Researcher: The target is an HPr family phosphocarrier protein from Gilvimarinus.

Target sequence: MPQRTVTIVNRKGLHARSAAKLVALGKELPCKVEIHHCDKRADCTSMMALMMLAAGLGTEICVHAEGERAEDALNAVCQLIEAGFDELNEE

Starting antibody Fv, numbered sequentially along each chain: VH: EVQLVQSGAEVKKPGSSVKVSCKASGGSFSNYAVSWVRQAPGQGLEWMGGIIPIYGTANYAQKFQGRVTITADESTSTAYMELSSLRSEDTAVYYCARKGLLPENSEPSWGQGTLVTVSS VL: NFMLTQPHSVSESPGKTVTISCTRSSGSIGFNSVYWYQQRPGSAPTTVIYRNNERASGVPDRFSGSIDSSSNSASLTISGLKTEDEADYYCQSFHGTVLNLVFGGGTKLTVL

The two are predicted to dock like this:
Amino acid sequence: MPQRTVTIVNRKGLHARSAAKLVALGKELPCKVEIHHCDKRADCTSMMALMMLAAGLGTEICVHAEGERAEDALNAVCQLIEAGFDELNEE
Amino acid sequence: EVQLVQSGAEVKKPGSSVKVSCKASGGSFSNYAVSWVRQAPGQGLEWMGGIIPIYGTANYAQKFQGRVTITADESTSTAYMELSSLRSEDTAVYYCARKGLLPENSEPSWGQGTLVTVSS
Amino acid sequence: NFMLTQPHSVSESPGKTVTISCTRSSGSIGFNSVYWYQQRPGSAPTTVIYRNNERASGVPDRFSGSIDSSSNSASLTISGLKTEDEADYYCQSFHGTVLNLVFGGGTKLTVL
């Protein structure tokens, strides 16, 4: 079961706009992806669960993928997060 | 190949303050975190606090909350740690350490250390 | 916060293998990445392992890092032990954020 630790790099972290981008990506994935912050878990397609992680700038989260093409799904999710949800040019 | 250069040793009286600098050479300062870690004689490593300079976001260990201030100047690639109300038990070597936030730059680098001696 | 517990000291003969453990007291060791530092007397720490198992630049491949979820611990393993490996070793992880570091108490490695 692939998993990867990744750090939140955008100023606002996993807030409403960035969570919406993650939900949109998750709906296109071939398998289930979860985001873990300590003992909290969020399916990447659940807006409410993602917001409740409270993952701000500098937070170390773990991405878990399970199922068909799990490594590809993991790569896609981690790439979006490492790009700062395309918000690195914003204040 | 980042090199962290810290300011020189200091001798301080109890009740005073000290401000230690840590300058990074080379590369972008974006997507880095800088931590301050101290080591009293014969003791282990103790985290004091850290900062992400590009946004000025800082966090402090509870033990030092209210006595420590960590700042950074992105334009000079320099971080600072100021410790106030010094006591003899604050005598230690103070280190800065820097790590990138992305996997490709996440190997931490350490400064050479700054000895701060608090003596009456 | 949680604690990282290391043995106070370990010793082994040249050419042998030593393993230094780092046990997390609460929460999974897998929640956050683990780092290992070497510190020789009078010197600043240097990075040996980052992100659980990645060797730092210039570190020989006889140094390795690993994670064991069943014992909730990280390990630094040094094979082909040399006298120059004699140092203090610290593990370090994060409490949720890269702006909250947790250090182990350190392990003195003696090479006899």

Modeller: The structures and binding effects are all computed rather than measured, so they could be mistaken.

Researcher: What happens in the first round, with VL Val98 to Ala?

Modeller: Predicted affinity falls sharply. This CDR-L3 valine rests against target Gly58, and their backbones share a hydrogen bond. With alanine, the complex cannot be modelled reliably, so there are no new contacts to compare. Alanine has the same backbone groups, which suggests that the larger, branched side chain helps hold them in place.

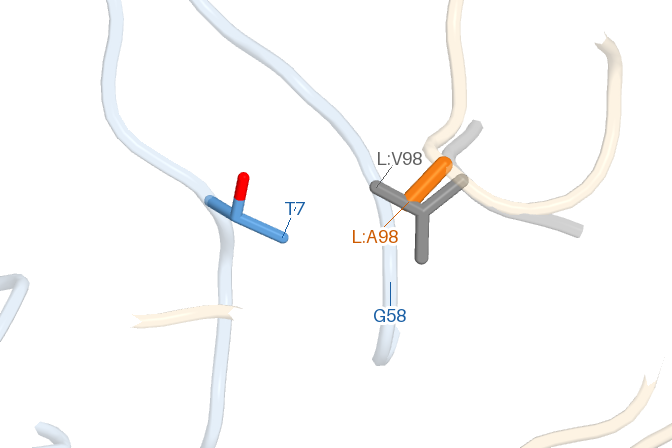
VL Val98 to Ala, with the old side chain in gray, the new one in orange, and target Thr7 and Gly58 in blue. Here and below, any dashes link polar atoms that lie close in one sampled model; the text goes by what most predictions agree on, which may be fewer bonds.

Researcher: What about VL Asn32 to Ser?

Modeller: That substitution is predicted to destabilize the complex. The asparagine, in CDR-L1, forms a hydrogen bond with target Glu60, whereas serine only grazes it. Serine can also donate a hydrogen bond, but it is probably too short to do so from here.

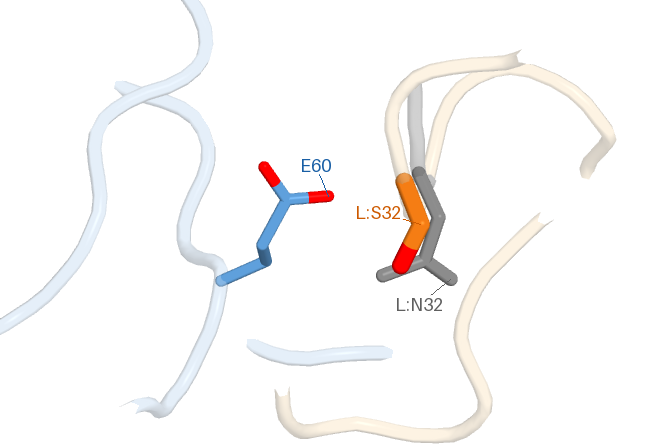
VL Asn32 to Ser, beside target Glu60.

Researcher: How does VH Thr57 to Val fare?

Modeller: Predicted affinity rises, and this design becomes the current lead. In CDR-H2, threonine hardly reaches target Leu57, while valine settles against it. Exchanging a hydroxyl for a methyl keeps the shape and plausibly gives the leucine a better hydrophobic partner. Nearby, VH Tyr55 gains a hydrogen bond to the backbone of target Val9 and contact with target Asn10.

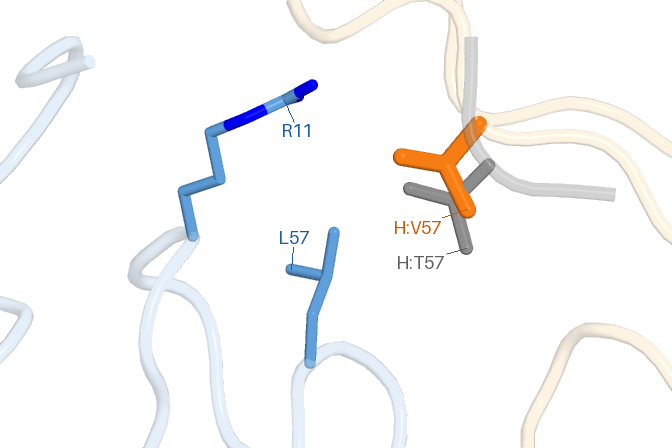
VH Thr57 to Val, with target Arg11 and Leu57.

Researcher: And VL Phe31 to Ser together with VL Phe94 to Tyr?

Modeller: Relative to the current lead, predicted affinity falls. VL Phe31 in CDR-L1 lies against target Cys38 and Asp39, but serine merely brushes target Thr5 and Glu60. At VL position 94 in CDR-L3, either ring meets target Glu60. VL Ser33 gains a hydrogen bond to target Thr5, and VH Tyr55 loses its packing against target Asn10. The missing ring may be the cost, though this round cannot separate the substitutions.

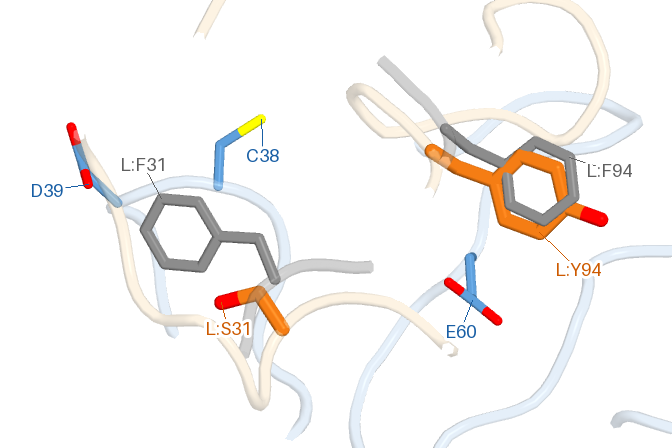
VL Phe31 to Ser and VL Phe94 to Tyr, with target Cys38, Asp39 and Glu60.

Researcher: What comes of pairing VH Phe29 to Tyr with VL Leu101 to Pro?

Modeller: The pair is predicted to stabilize the complex, so both join the current lead. Neither position, in CDR-H1 and CDR-L3 respectively, touches the target consistently before or after, so contacts do not explain the gain. An effect on loop shape is possible, but neither substitution can be credited individually.

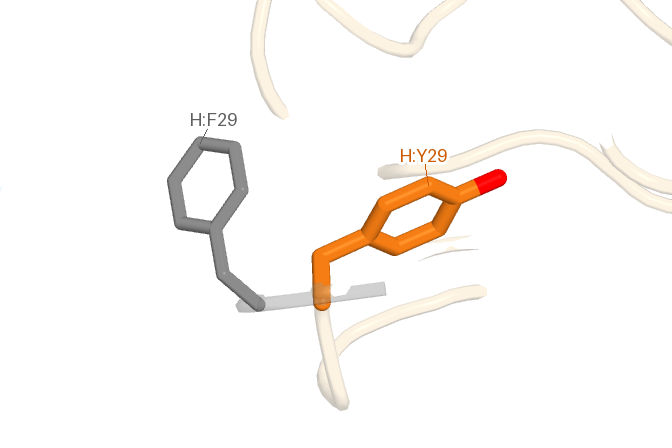
VH Phe29 to Tyr, with no target residue near enough to be drawn.

Researcher: Suppose we take VL Phe31 to Lys and VL Phe94 to Lys.

Modeller: Predicted affinity falls steeply. VL Lys31 trades the ring's contacts with target Cys38 and Asp39 for hydrogen bonds to target His36 and His64 and packing against target Cys62. VL Lys94 stays against target Glu60 and adds a salt bridge to it. Meanwhile, VH Tyr55 loses its hold on target Val9 and Asn10. The new polar contacts may not repay the loss of the rings and the cost of taking charged groups out of water.

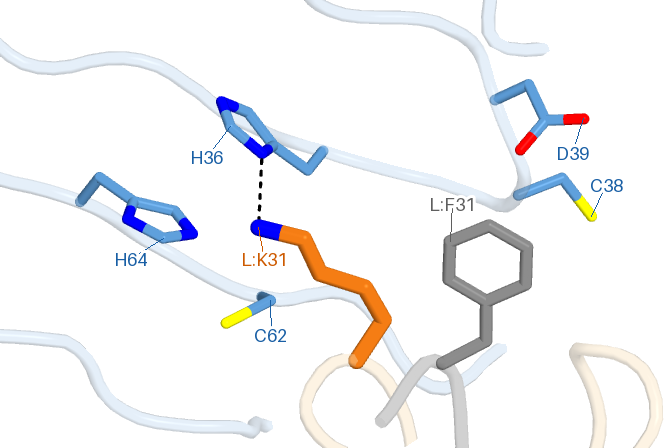
VL Phe31 to Lys, among target His36, Cys38, Asp39, Cys62 and His64.

Researcher: What does VL Phe31 to Tyr do?

Modeller: Predicted affinity is essentially unchanged, and the current lead keeps phenylalanine. Tyrosine covers target Cys38 and Asp39 just as phenylalanine does. The shared ring seems to do the work, with the hydroxyl making little difference.

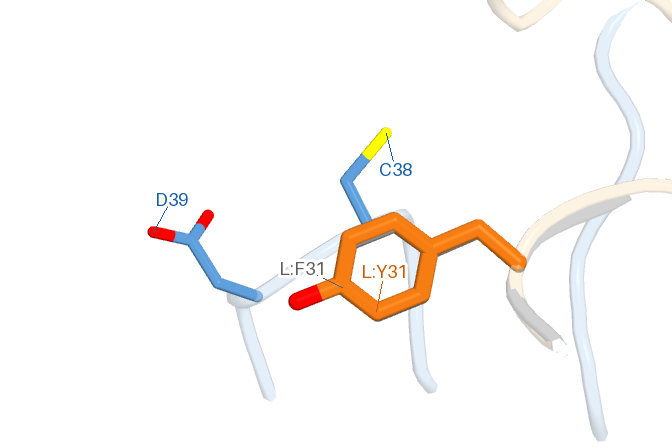
VL Phe31 to Tyr, next to target Cys38 and Asp39.

Researcher: And VL Phe31 to Ser on its own?

Modeller: It is predicted to destabilize the complex. The packing against target Cys38 and Asp39 disappears, leaving only a glancing contact with target Glu60. Taken with the tyrosine result, this suggests that the patch favors a broad aromatic surface, which a small polar side chain cannot supply.

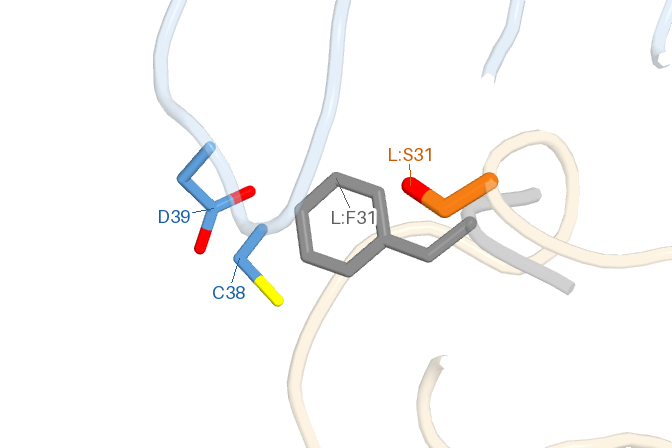
VL Phe31 to Ser, shown with target Cys38 and Asp39.

Researcher: How about VH Asn31 to Trp?

Modeller: Here predicted affinity falls. The CDR-H1 asparagine hydrogen-bonds to the backbone of target Val9. Tryptophan also makes such a bond, and adds packing against target Val9 and Leu88, so the contacts do not account for the result. Fitting so bulky a ring may carry a cost of its own.

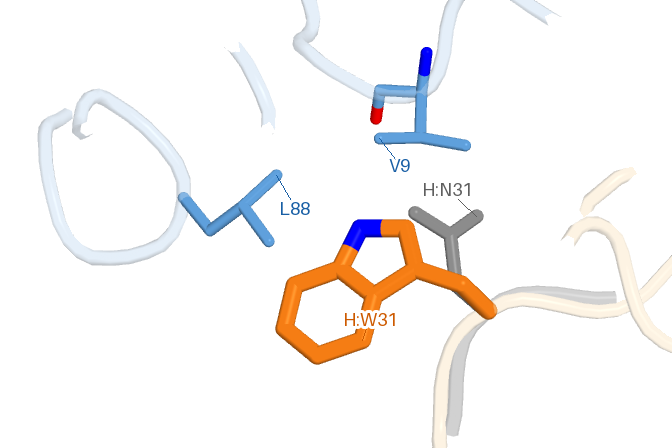
VH Asn31 to Trp, with target Val9 and Leu88.

Researcher: What is the effect of VL Phe94 to His?

Modeller: The substitution is predicted to destabilize the complex. Histidine lies against target Glu60, as phenylalanine does, and adds a hydrogen bond to it, so no lost contact explains the outcome. Perhaps the smaller, more polar ring fills the space less well or is harder to bury.

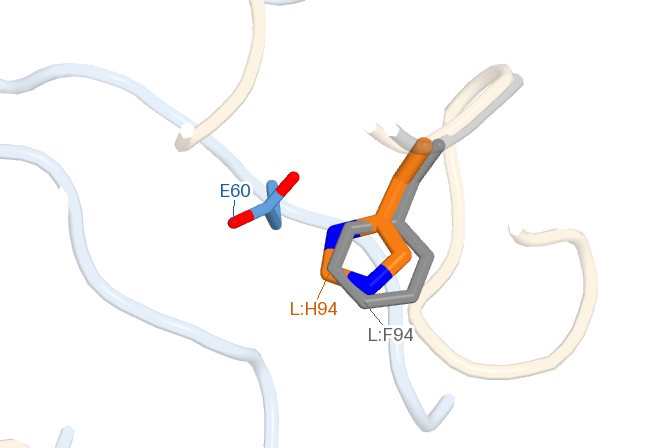
VL Phe94 to His, beside target Glu60.

Researcher: Where does VH Ser30 to Arg take us?

Modeller: Predicted affinity rises, and the arginine is carried into the current lead. Serine at this CDR-H1 position has no lasting contact with the target. Arginine lies along target Leu88 and forms a salt bridge with target Glu91, while VH Tyr55 gains a hydrogen bond to that same glutamate. A long side chain with a positive tip appears well matched to a hydrophobic residue with an acidic neighbor.

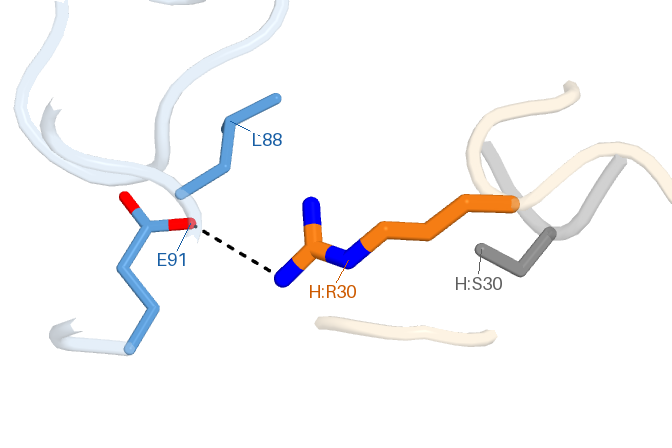
VH Ser30 to Arg, with target Leu88 and Glu91.

Researcher: With that arginine in place, what does VL Phe31 to Ser do?

Modeller: Predicted affinity falls once more. Serine gives up the ring's packing against target Cys38 and Asp39 and only skims target Thr5 and Glu60. The added VH contacts apparently do not make the VL ring dispensable.

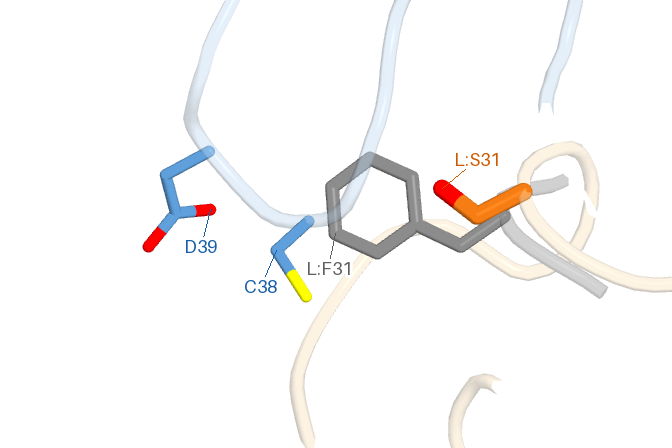
VL Phe31 to Ser, alongside target Cys38 and Asp39.

Researcher: What about VL Gly96 to Pro?

Modeller: That is predicted to destabilize the complex severely. The CDR-L3 glycine makes a main-chain hydrogen bond with the backbone of target Glu60, whereas proline loses it and leans on target His37. Proline has no amide hydrogen and restricts the backbone, either of which could break the pairing. VH Tyr55 gains a backbone hydrogen bond to target Arg11, and VL Thr97 packs against target Gly58. However, VH Arg30 parts from target Leu88 and Glu91, and VH Asn31 loses its bond to target Val9, suggesting a wider shift.

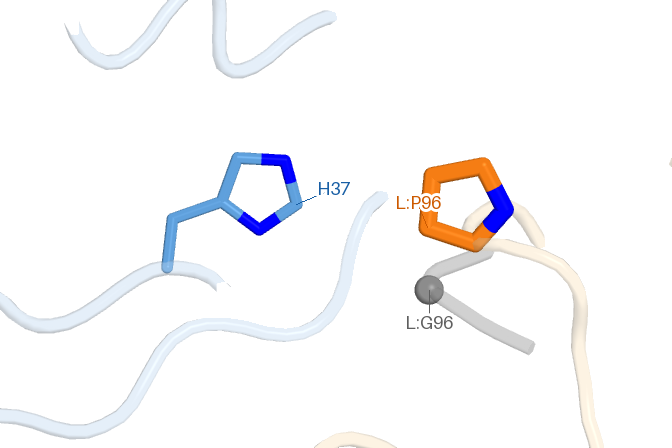
VL Gly96 to Pro, near target His37.

Researcher: And VL Ser33 to Pro?

Modeller: Predicted affinity falls a long way. This CDR-L1 serine hydrogen-bonds to target Glu60 through its backbone and its side chain. Proline can donate through neither, and simply sits against target Thr5 and Glu60, which probably leaves the carboxylate short of partners. Although VL Val98 gains contact with target Glu60, VL Phe31 comes away from target Asp39, and VH Tyr55 loses its bond to target Val9 and its packing against target Asn10.

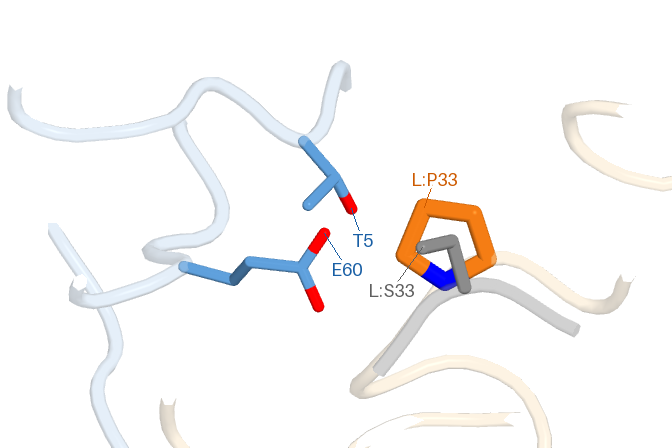
VL Ser33 to Pro, with target Thr5 and Glu60.

Researcher: How does VL Ser33 to Tyr compare with the current lead?

Modeller: Predicted affinity falls, though less than with proline. Tyrosine keeps the backbone hydrogen bond to target Glu60 but loses the side-chain one, instead lying against target Thr5 and bonding to its backbone. VH Arg30 also loses target Leu88 and Glu91, and VH Asn31 its bond to target Val9. Together, the variants suggest that serine's backbone amide and short hydroxyl side chain both matter.

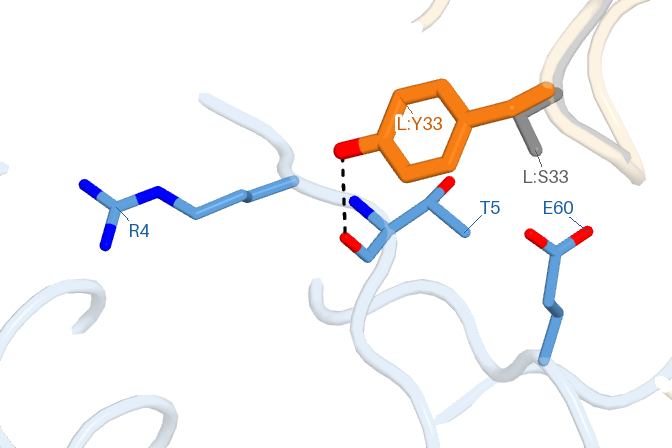
VL Ser33 to Tyr, with target Arg4, Thr5 and Glu60.

Researcher: What happens with VH Tyr55 to Met plus VH Pro103 to Arg?

Modeller: Together they are predicted to destabilize the complex. The tyrosine engages target Val9, Asn10, Arg11, Leu57 and Glu91, of which methionine retains only Leu57. In CDR-H3, arginine replaces proline's packing against target Glu82 with a salt bridge, but comes close to the similarly charged target Arg4.

Elsewhere, VH Arg30 leaves target Leu88 and approaches target Arg11, VH Val57 loses target Leu57, and VH Leu101 loses target Val9. New packing appears between VH Leu102 and target Val9, and between VL Phe31 and target His36. Lost tyrosine contacts and charge repulsion could both contribute, and their shares cannot be separated.

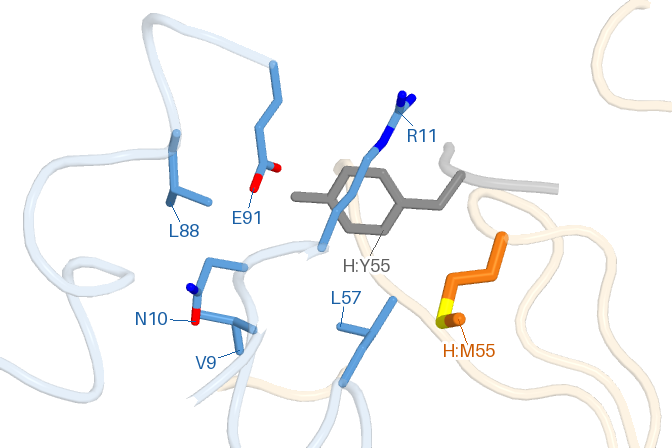
VH Tyr55 to Met, among target Val9, Asn10, Arg11, Leu57, Leu88 and Glu91.

Researcher: What about VH Pro103 to Gly?

Modeller: With glycine, predicted affinity falls. Proline's ring rests against target Glu82, which glycine scarcely reaches. The contacts of VH Arg30 with target Leu88 and Glu91 go too, as does the bond from VH Asn31 to target Val9. Proline probably offers both a packing surface and a stiffer loop.

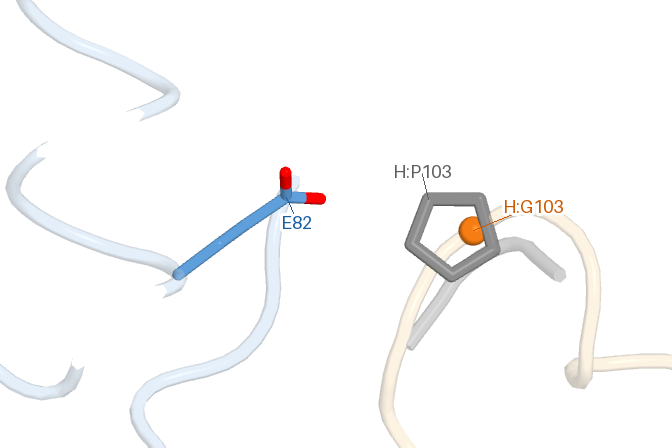
VH Pro103 to Gly, beside target Glu82.

Researcher: How does VL Gly96 to Tyr turn out?

Modeller: It is predicted to destabilize the complex. Tyrosine preserves the backbone pairing with target Glu60 and adds contact with target Cys38, while VH Tyr55 gains a backbone hydrogen bond to target Arg11. However, VL Phe94 no longer lies against target Glu60. The surviving pairing may explain why tyrosine costs less than proline, while glycine may suit the loop by leaving its neighbors room.

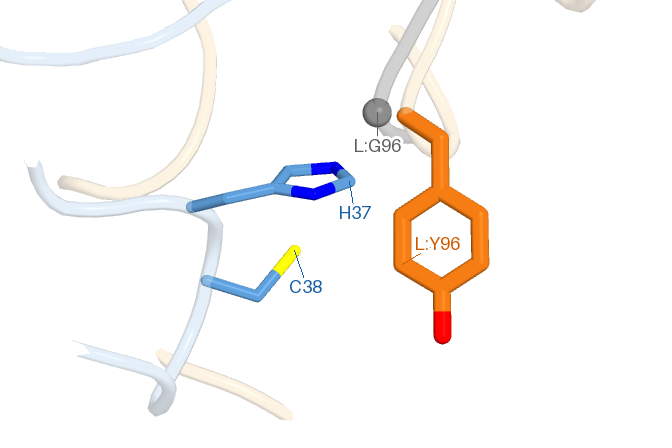
VL Gly96 to Tyr, with target His37 and Cys38.

Researcher: Which design comes out best overall?

Modeller: The one carrying VH Phe29 to Tyr, VH Ser30 to Arg, VH Thr57 to Val and VL Leu101 to Pro. Its predicted affinity is far above that of the starting design, and its interface is modelled with confidence.

Final design: VH: EVQLVQSGAEVKKPGSSVKVSCKASGGSYRNYAVSWVRQAPGQGLEWMGGIIPIYGVANYAQKFQGRVTITADESTSTAYMELSSLRSEDTAVYYCARKGLLPENSEPSWGQGTLVTVSS VL: NFMLTQPHSVSESPGKTVTISCTRSSGSIGFNSVYWYQQRPGSAPTTVIYRNNERASGVPDRFSGSIDSSSNSASLTISGLKTEDEADYYCQSFHGTVLNPVFGGGTKLTVL

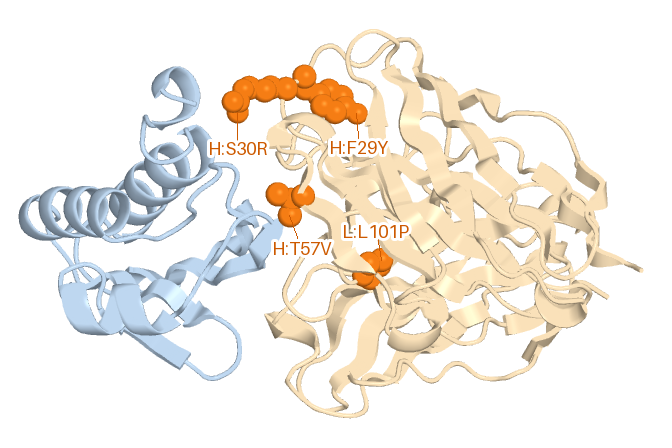
The whole final complex, with the target in pale blue, the binder in pale orange, and side chains that differ from the start as orange spheres.

Researcher: So what does this target want from a binder?

Modeller: On VL, the predictions favor well-placed hydrogen bonds around target Glu60, from Asn32, Ser33 and the backbone of Gly96. VL Thr97 and Val98 bond to the backbone of target Gly58, with valine much preferred to alanine. They also favor phenylalanine over histidine at VL position 94, and an aromatic ring, phenylalanine or tyrosine, at VL position 31 against target Cys38 and Asp39.

On VH, they favor a hydrophobic surface from Ile52, Tyr55 and Val57 around target Leu57, and a long, positive side chain at position 30 reaching target Leu88 and Glu91. VH Asn31 and Tyr55 bond to the backbone of target Val9, and VH Pro103 meets target Glu82. VH Leu101 covers target Thr7 and Val9, and VH Leu102 also meets target Glu82, though these leucines and VH Ile52 are untested. VH Tyr29 and VL Pro101 are supported only as a pair.

The predictions argue against proline where the backbone bonds to target Glu60, against bulky rings at VL positions 33 and 96 or VH position 31, and against shrinking VL Phe31, Asn32 or Val98, or VH Pro103. Extra contacts alone do not ensure higher predicted affinity: the favored substitutions at the interface add complementary contacts while leaving the existing ones intact.